User: The target is an ester cyclase from Pseudomonadota, with this sequence: MAGTNHDALSDFIEVVFNRGDTEAADGYFEPSLVDHAPWPDQPATVAGFKAGLAELRSSFPDLRMVLERTVVEGDLVVGHCTMSGTHLGEFMGAAPSGRTFSVEAIDIVRMRDGRIAEHWGVVDEAGIARQLGLSA

The starting minibinder is: MTAMEELREIVRLVNLAEGHVYTVGEIRPAARPGYLRIRLDRRNPDGTVDPDKTLIVPLLVPPEEMPEMLQ

This is the structural model for those sequences.
């Protein structure tokens, strides 16, 4: 149901991304997750997602994802999000700068049996780099 | 579904969720083998590109489809 699939994405974002409860992450994914947008240098698996998120949170301990708008189309849930953080750990080879970022991100998930079965991710990477002073 | 069809679907869904018009811009090989790094450019109402609003789509592309995608 559309409302149930919306709640699953919303709960995943709050529990896993925002609270950093990577132990809970296993409950939100199908074991055979197809991740079309894996974290850099991580396998496209649930384990890779957890490892990548842990690295991202080490760089940005206050990492936050706010779900601004959700569109549900069949078993797809598309979340328009704002992702933010403070650069307090090493990120992409750069020493922490103390600067903040706030960028748009779109996550597309296909839900199956109440769990995320597929994921596509789209993020304003140029905005992150610009706001952190990492590139021109 | 081909990689091009997948890309079109991603763009459609992004535009639906954003309420803005993004179009495919630069496509480059990504550092991750087998992937393309696809920039989406946000279009202003007058059709020009907003240079400060881009999104990056990682897309896994089968080897046989790669030449067409990079054209």

Expert: All structures and binding changes here are computed predictions, not measurements.

User: The first step is I56N, in the binder's third strand. I56 makes a backbone-to-backbone hydrogen bond with target V123 and rests against target E125. True or false: with I56N, the binder is predicted to bind less well than the starting design.

Expert: False; it is predicted to bind far better. N56 keeps both contacts and adds a hydrogen bond to the backbone of target E125. A small polar amide probably suits this stretch of target backbone better than a hydrocarbon does. This becomes the running best.

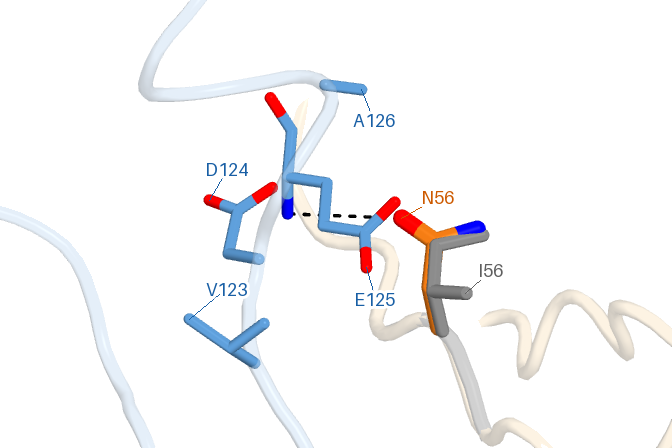
I56N beside target V123 to A126, with the old side chain gray, the new one orange and target residues blue. These views use one predicted model apiece and draw its polar contacts as dashes; the discussion ignores those that don't recur across predictions.

User: Could you estimate whether N56F, replacing that hydrogen-bonding asparagine, strengthens, weakens or preserves binding?

Expert: Weakens, by this estimate. F56 keeps the backbone bond to target V123 and lies against E125 and A126, but loses the hydrogen bond to E125. Extra nonpolar contact apparently cannot replace it, so N56 stays.

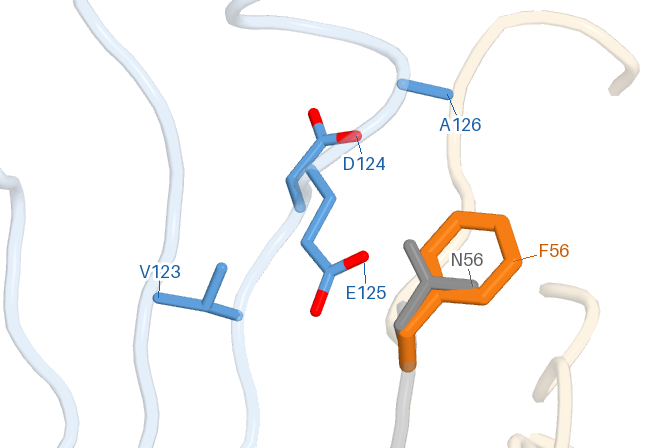
N56F beside target V123, E125 and A126.

User: Binder Y35, in the second strand, hydrogen-bonds to the backbone of target H36 and leans on P38. Is the Y35H variant a stronger or weaker binder than the running best?

Expert: Far weaker, as predicted. No reliable bound arrangement emerges, so its contacts are unknown. The shorter histidine may fail to reach the backbone that tyrosine bonds to. Y35 stays.

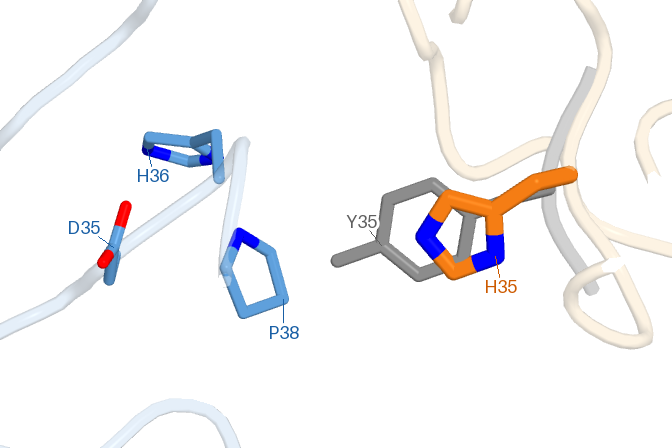
Y35H near target D35, H36 and P38.

User: Binder E6, in the first helix, hydrogen-bonds to target W120. True or false: with E6M, predicted binding falls below the running best.

Expert: True, by a wide margin. M6 settles against W120 without the hydrogen bond. Elsewhere the binder gains contacts around target H36, but its R37 and R42 lose salt bridges to target E125 and E104, and its L55 leaves target I106. That wider rearrangement may be the cost. E6 stays.

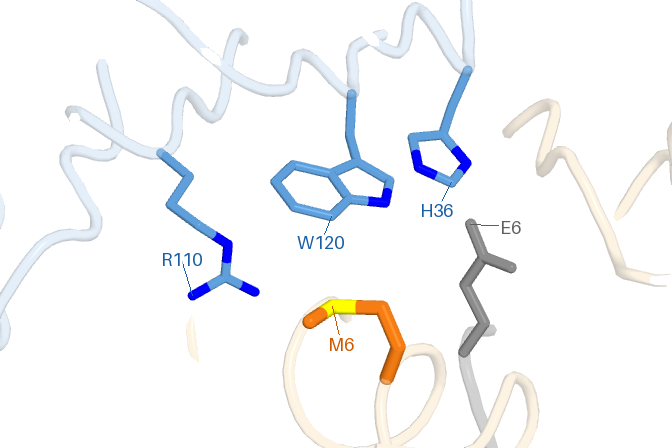
E6M near target H36, R110 and W120.

User: Binder L13, also in the first helix, sits against target V78 and I108. What is your best estimate: does L13Y strengthen, weaken or preserve binding?

Expert: Preserves it, by this estimate. Y13 keeps both contacts, reaches target L76 and E73, and hydrogen-bonds to E73. There seems to be room for a ring, but the added contacts bring no clear gain, so L13 stays.

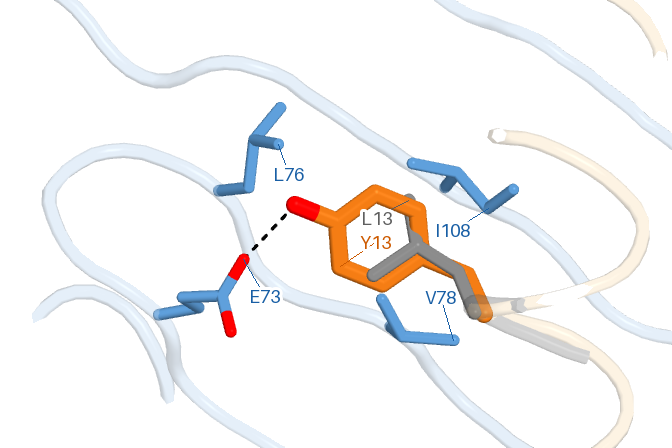
L13Y among target E73, L76, V78 and I108.

User: Back to binder E6 and its hydrogen bond with target W120. Is the E6H variant stronger or weaker than the running best?

Expert: Much weaker in the prediction, so it is dropped. H6 both touches and hydrogen-bonds to W120, so that bond alone is not enough. Binder contacts with target R69, I106 and the E125 backbone are lost. Since methionine also fares badly, glutamate's charge or shape may matter.

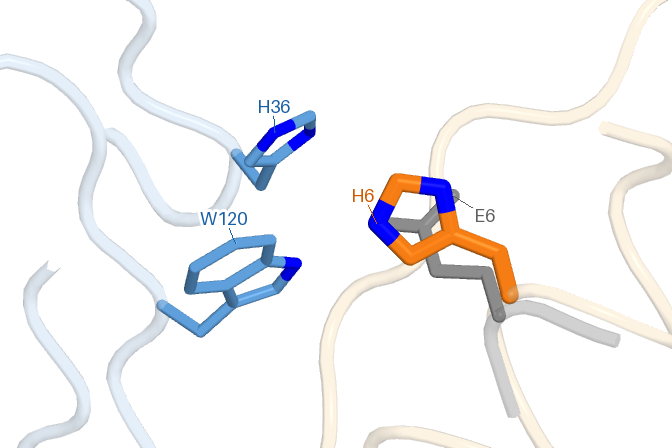
E6H beside target H36 and W120.

User: The next step combines R42N, L55I and N56G. On the binder's strands, R42 forms a salt bridge with target E104, L55 touches target I106, V122 and D124, and N56 bonds to target V123 and E125. True or false: this variant is expected to bind less well than the running best.

Expert: True, far less well, and it cannot be placed on the target with confidence. Losing a charge and putting flexible glycine in a strand could both hurt, but no mutation can be singled out. None is kept.

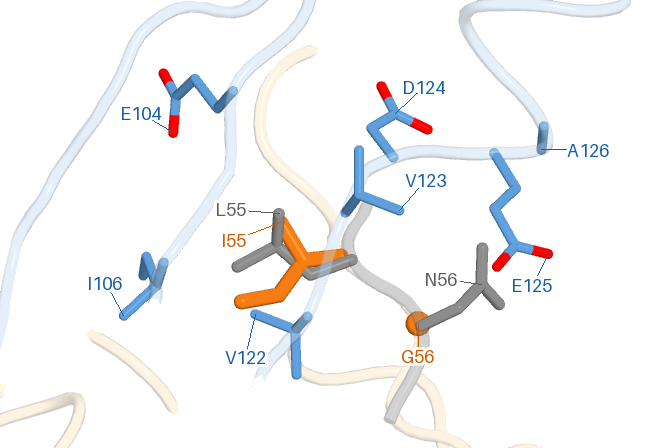
L55I and N56G near target E104, I106 and V122 to A126.

User: Binder D52, in a loop, has a backbone hydrogen bond with target R130. Would you estimate that D52W strengthens, weakens or preserves binding?

Expert: Preserves it, by this estimate. W52 lies against R130 instead, as aromatic rings often do with arginine. The exchange looks roughly even, and the running best is unchanged.

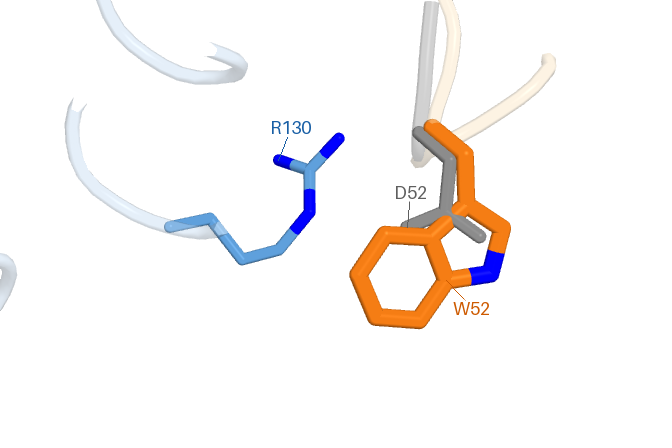
D52W beside target R130.

User: Binder E9, in the first helix, sits near target E73, another negative charge. Is the E9N variant a stronger or weaker binder than the running best?

Expert: Far weaker, as modelled. N9 only grazes target E73 and L76. Binder E6 gains contacts with target H36 and W120, while links to target R69, E125 and I106 disappear. Removing a repulsion ought to help, so the local contacts do not explain this. E9 stays.

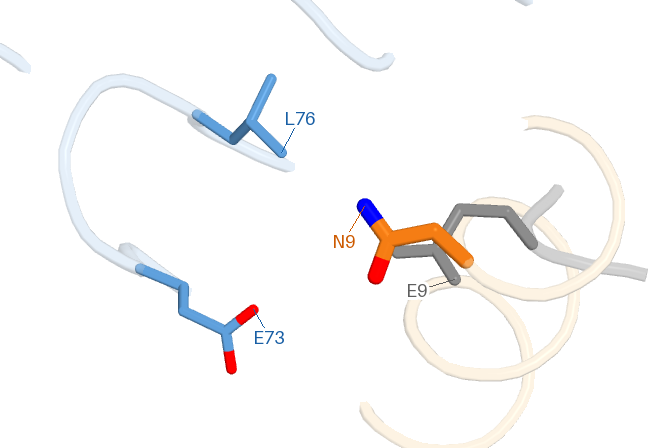
E9N near target E73 and L76.

User: Binder L16, in the same helix, covers target V71 and has a backbone hydrogen bond with R69. True or false: with L16A, the binder no longer matches the running best in predicted binding.

Expert: True; it falls far behind, with no trustworthy model of the complex. Alanine is probably too short to cover V71, which suggests that this hydrophobic contact matters. L16 stays.

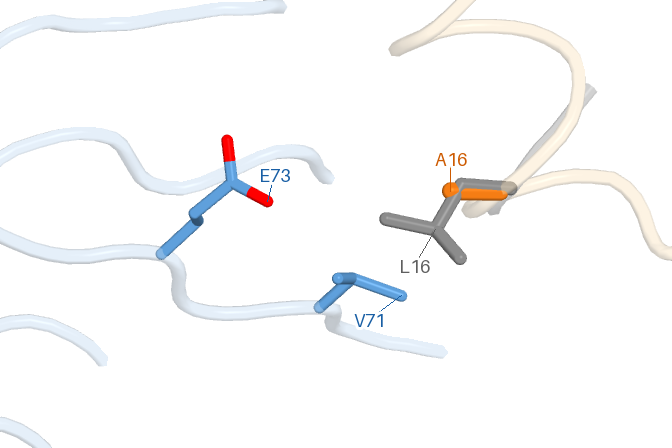
L16A near target V71 and E73.

User: Binder L55 rests on target I106, V122 and D124. Could you estimate whether L55K strengthens, weakens or preserves binding?

Expert: Weakens it greatly, by this estimate. K55 still touches I106 and V122 and forms a salt bridge with target E104. However, binder R42 loses its own bridge to E104, and binder N56 loses its bond to the target E125 backbone. Lysine seems to displace an existing ion pair while bringing charge to a nonpolar patch. L55 stays.

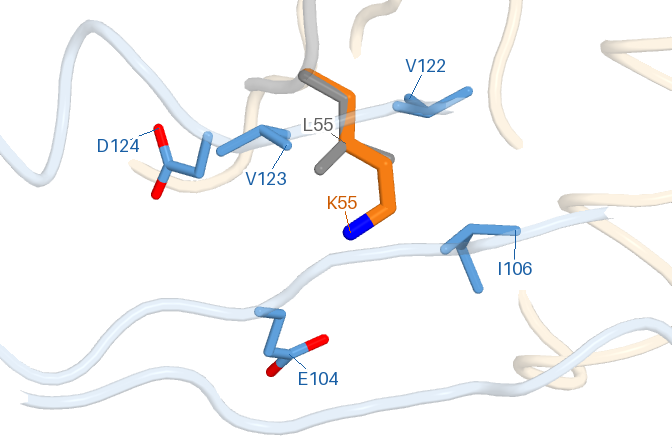
L55K among target E104, I106, V122 and D124.

User: Now take E6K, R37N and N56Y together. Binder E6 bonds to target W120, binder R37 pairs with target E125, and binder N56 bonds to target V123 and E125. Is this variant stronger or weaker than the running best?

Expert: Far weaker by prediction, and its placement is uncertain. It reverses one charge, removes a salt bridge partner and replaces the favorable asparagine. Any of these could contribute, and none is carried forward.

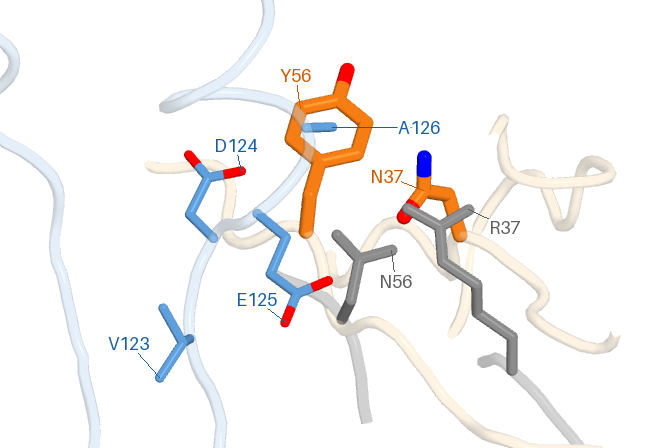
N56Y and R37N near target V123 to A126.

User: Binder A17, in the first helix, touches target V78 and has a backbone hydrogen bond with R69. True or false: with A17V, the binder is predicted to bind less well than the running best.

Expert: False; predicted binding improves. V17 keeps the hydrogen bond and nestles against target R69, T70, V71, V78, H80 and I106, although binder L16 loses its bond to R69. Valine's two methyl groups probably fill space that alanine leaves empty. A17V joins I56N in the running best.

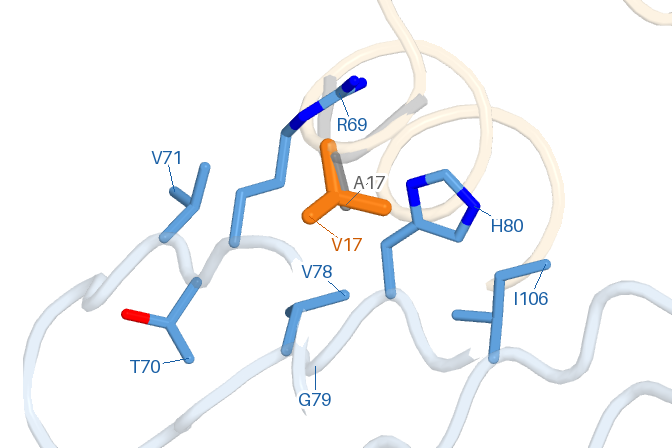
A17V among target R69, V71, V78, H80 and I106.

User: Next come E18T, D52Y and V57W. Binder E18 has a backbone bond with target R69, touches H80 and I106, and lies near the like-charged E104. Binder D52 bonds to target R130, and binder V57, in the third strand, touches target V122. Do you estimate that these strengthen, weaken or preserve binding?

Expert: Strengthen, by this estimate, and all three enter the running best. T18 keeps the contacts without the repulsion, Y52 lies against R130, and W57 spreads across target I106, I108, W120, G121 and V122. Binder K53 gains a salt bridge with target E104, while binder I10 draws away from W120. Charge relief and fuller hydrophobic contact are both plausible causes, but this step cannot separate them.

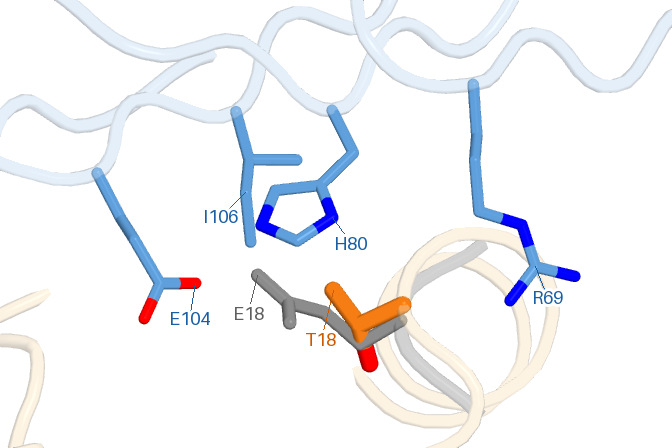
E18T near target R69, H80, E104 and I106.

User: Consider I10Y, L13F and K53I. Binder I10 only brushes target I108 and W120, binder L13 sits on target V78 and I108, and binder K53 pairs with target E104 from a loop. Is this variant stronger or weaker than the running best?

Expert: Far weaker, as computed, with no dependable binding geometry. Two new rings might crowd binder W57, and isoleucine cannot form the salt bridge. Tyrosine alone is tolerated at position 13 in an earlier design, so L13F need not be the cause. All three are dropped.

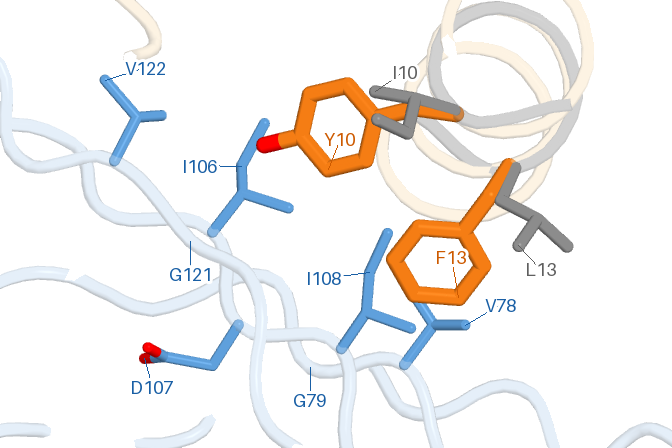
L13F and I10Y, laid onto the earlier design's pose, near target V78, I106, I108 and V122.

User: Another step combines E6Y, V17D and R32D. Binder E6 bonds to target W120, and binder V17 sits among target R69 to V71 and V78 to H80. Binder R32, in a loop, touches target P38 and bonds to the backbones of W39 and Q42. True or false: predicted binding drops below the running best.

Expert: True, far below, and no convincing complex forms in the model. Burying a charge at position 17 is a plausible cost, but the other mutations also replace hydrogen-bonding residues. None is kept.

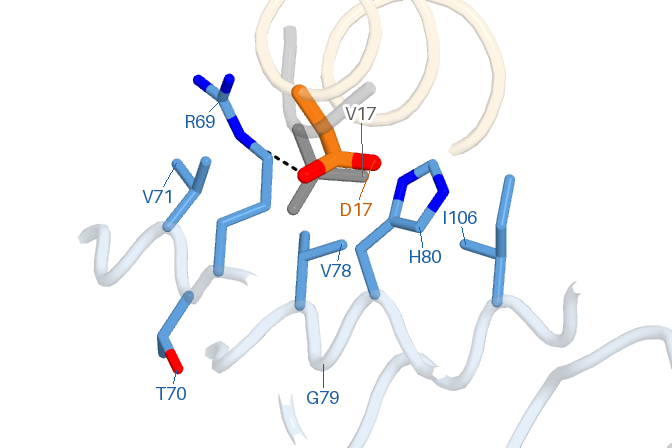
V17D among target R69, V71, V78 and H80.

User: What is your estimate for V17E alone, replacing the valine against target V71, V78 and H80: does it strengthen, weaken or preserve binding?

Expert: Weakens it sharply, by this estimate, leaving the binder's position unresolved. Despite target R69 nearby, a longer, charged side chain probably fits poorly in this snug, largely nonpolar site. V17 stays.

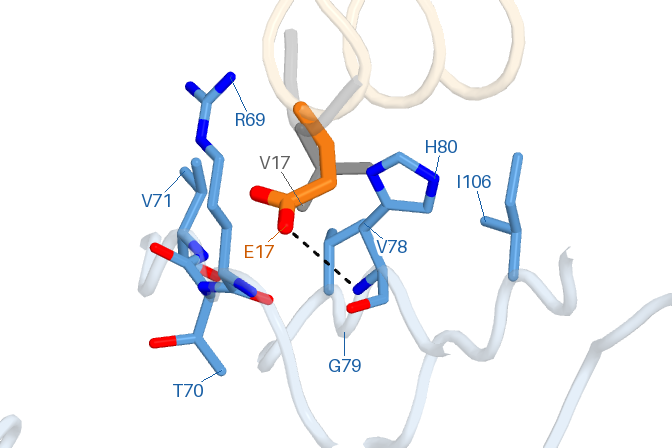
V17E among target R69, V71, V78 and H80.

User: And with that same valine changed to tyrosine, is the V17Y variant a stronger or weaker binder than the running best?

Expert: Far weaker in the prediction, again without a credible bound structure. Tyrosine is uncharged, so bulk is the likelier problem. The site seems to have room for valine but not a ring, and V17 stays.

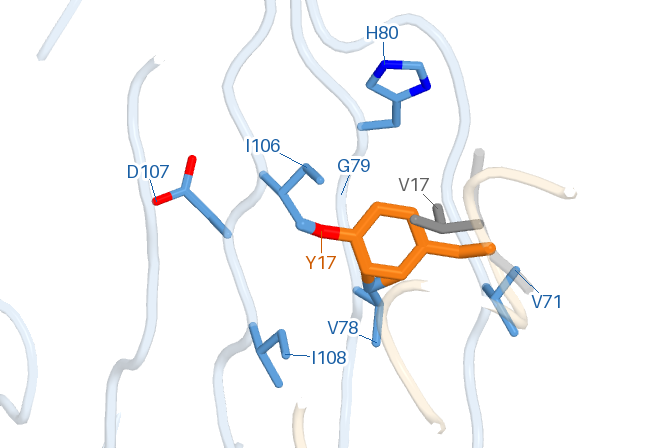
V17Y near target V71, V78, H80, I106 and I108.

User: Which design is best overall?

Expert: The one carrying I56N, A17V, E18T, D52Y and V57W. It is predicted to bind far better than the start, with a confidently modelled interface: MTAMEELREIVRLVNLVTGHVYTVGEIRPAARPGYLRIRLDRRNPDGTVDPYKTLNWPLLVPPEEMPEMLQ

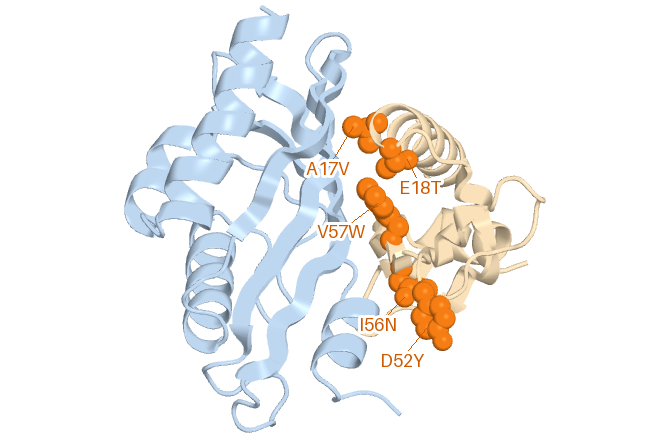
The final complex, with the target pale blue, the binder pale orange and side chains that differ from the start as orange spheres.

User: What does this target want from a binder?

Expert: The predictions favor hydrophobic cover over the target's strands, around V71, V78, I106, I108 and V122. The binder supplies it with L13, V14, L16 and a compact V17 on its helix, and L55 and W57 on its third strand. W57, an uncharged T18 and an aromatic Y52 are supported only as a group.

Around that core, they favor binder glutamates at 6 and 9, and Y35 bonded to the target H36 backbone. Asparagine at 56 gives the largest predicted gain, though it is not among the final model's main contacts. Positive binder side chains meet the target's acids: R12 pairs with E73, and R42 and K53 with E104.

The predictions argue against an acid or a large ring at binder position 17, shortening L16, lysine at 55 and phenylalanine at 56. An added contact or a removed repulsion does not guarantee better predicted binding, especially when contacts elsewhere are lost.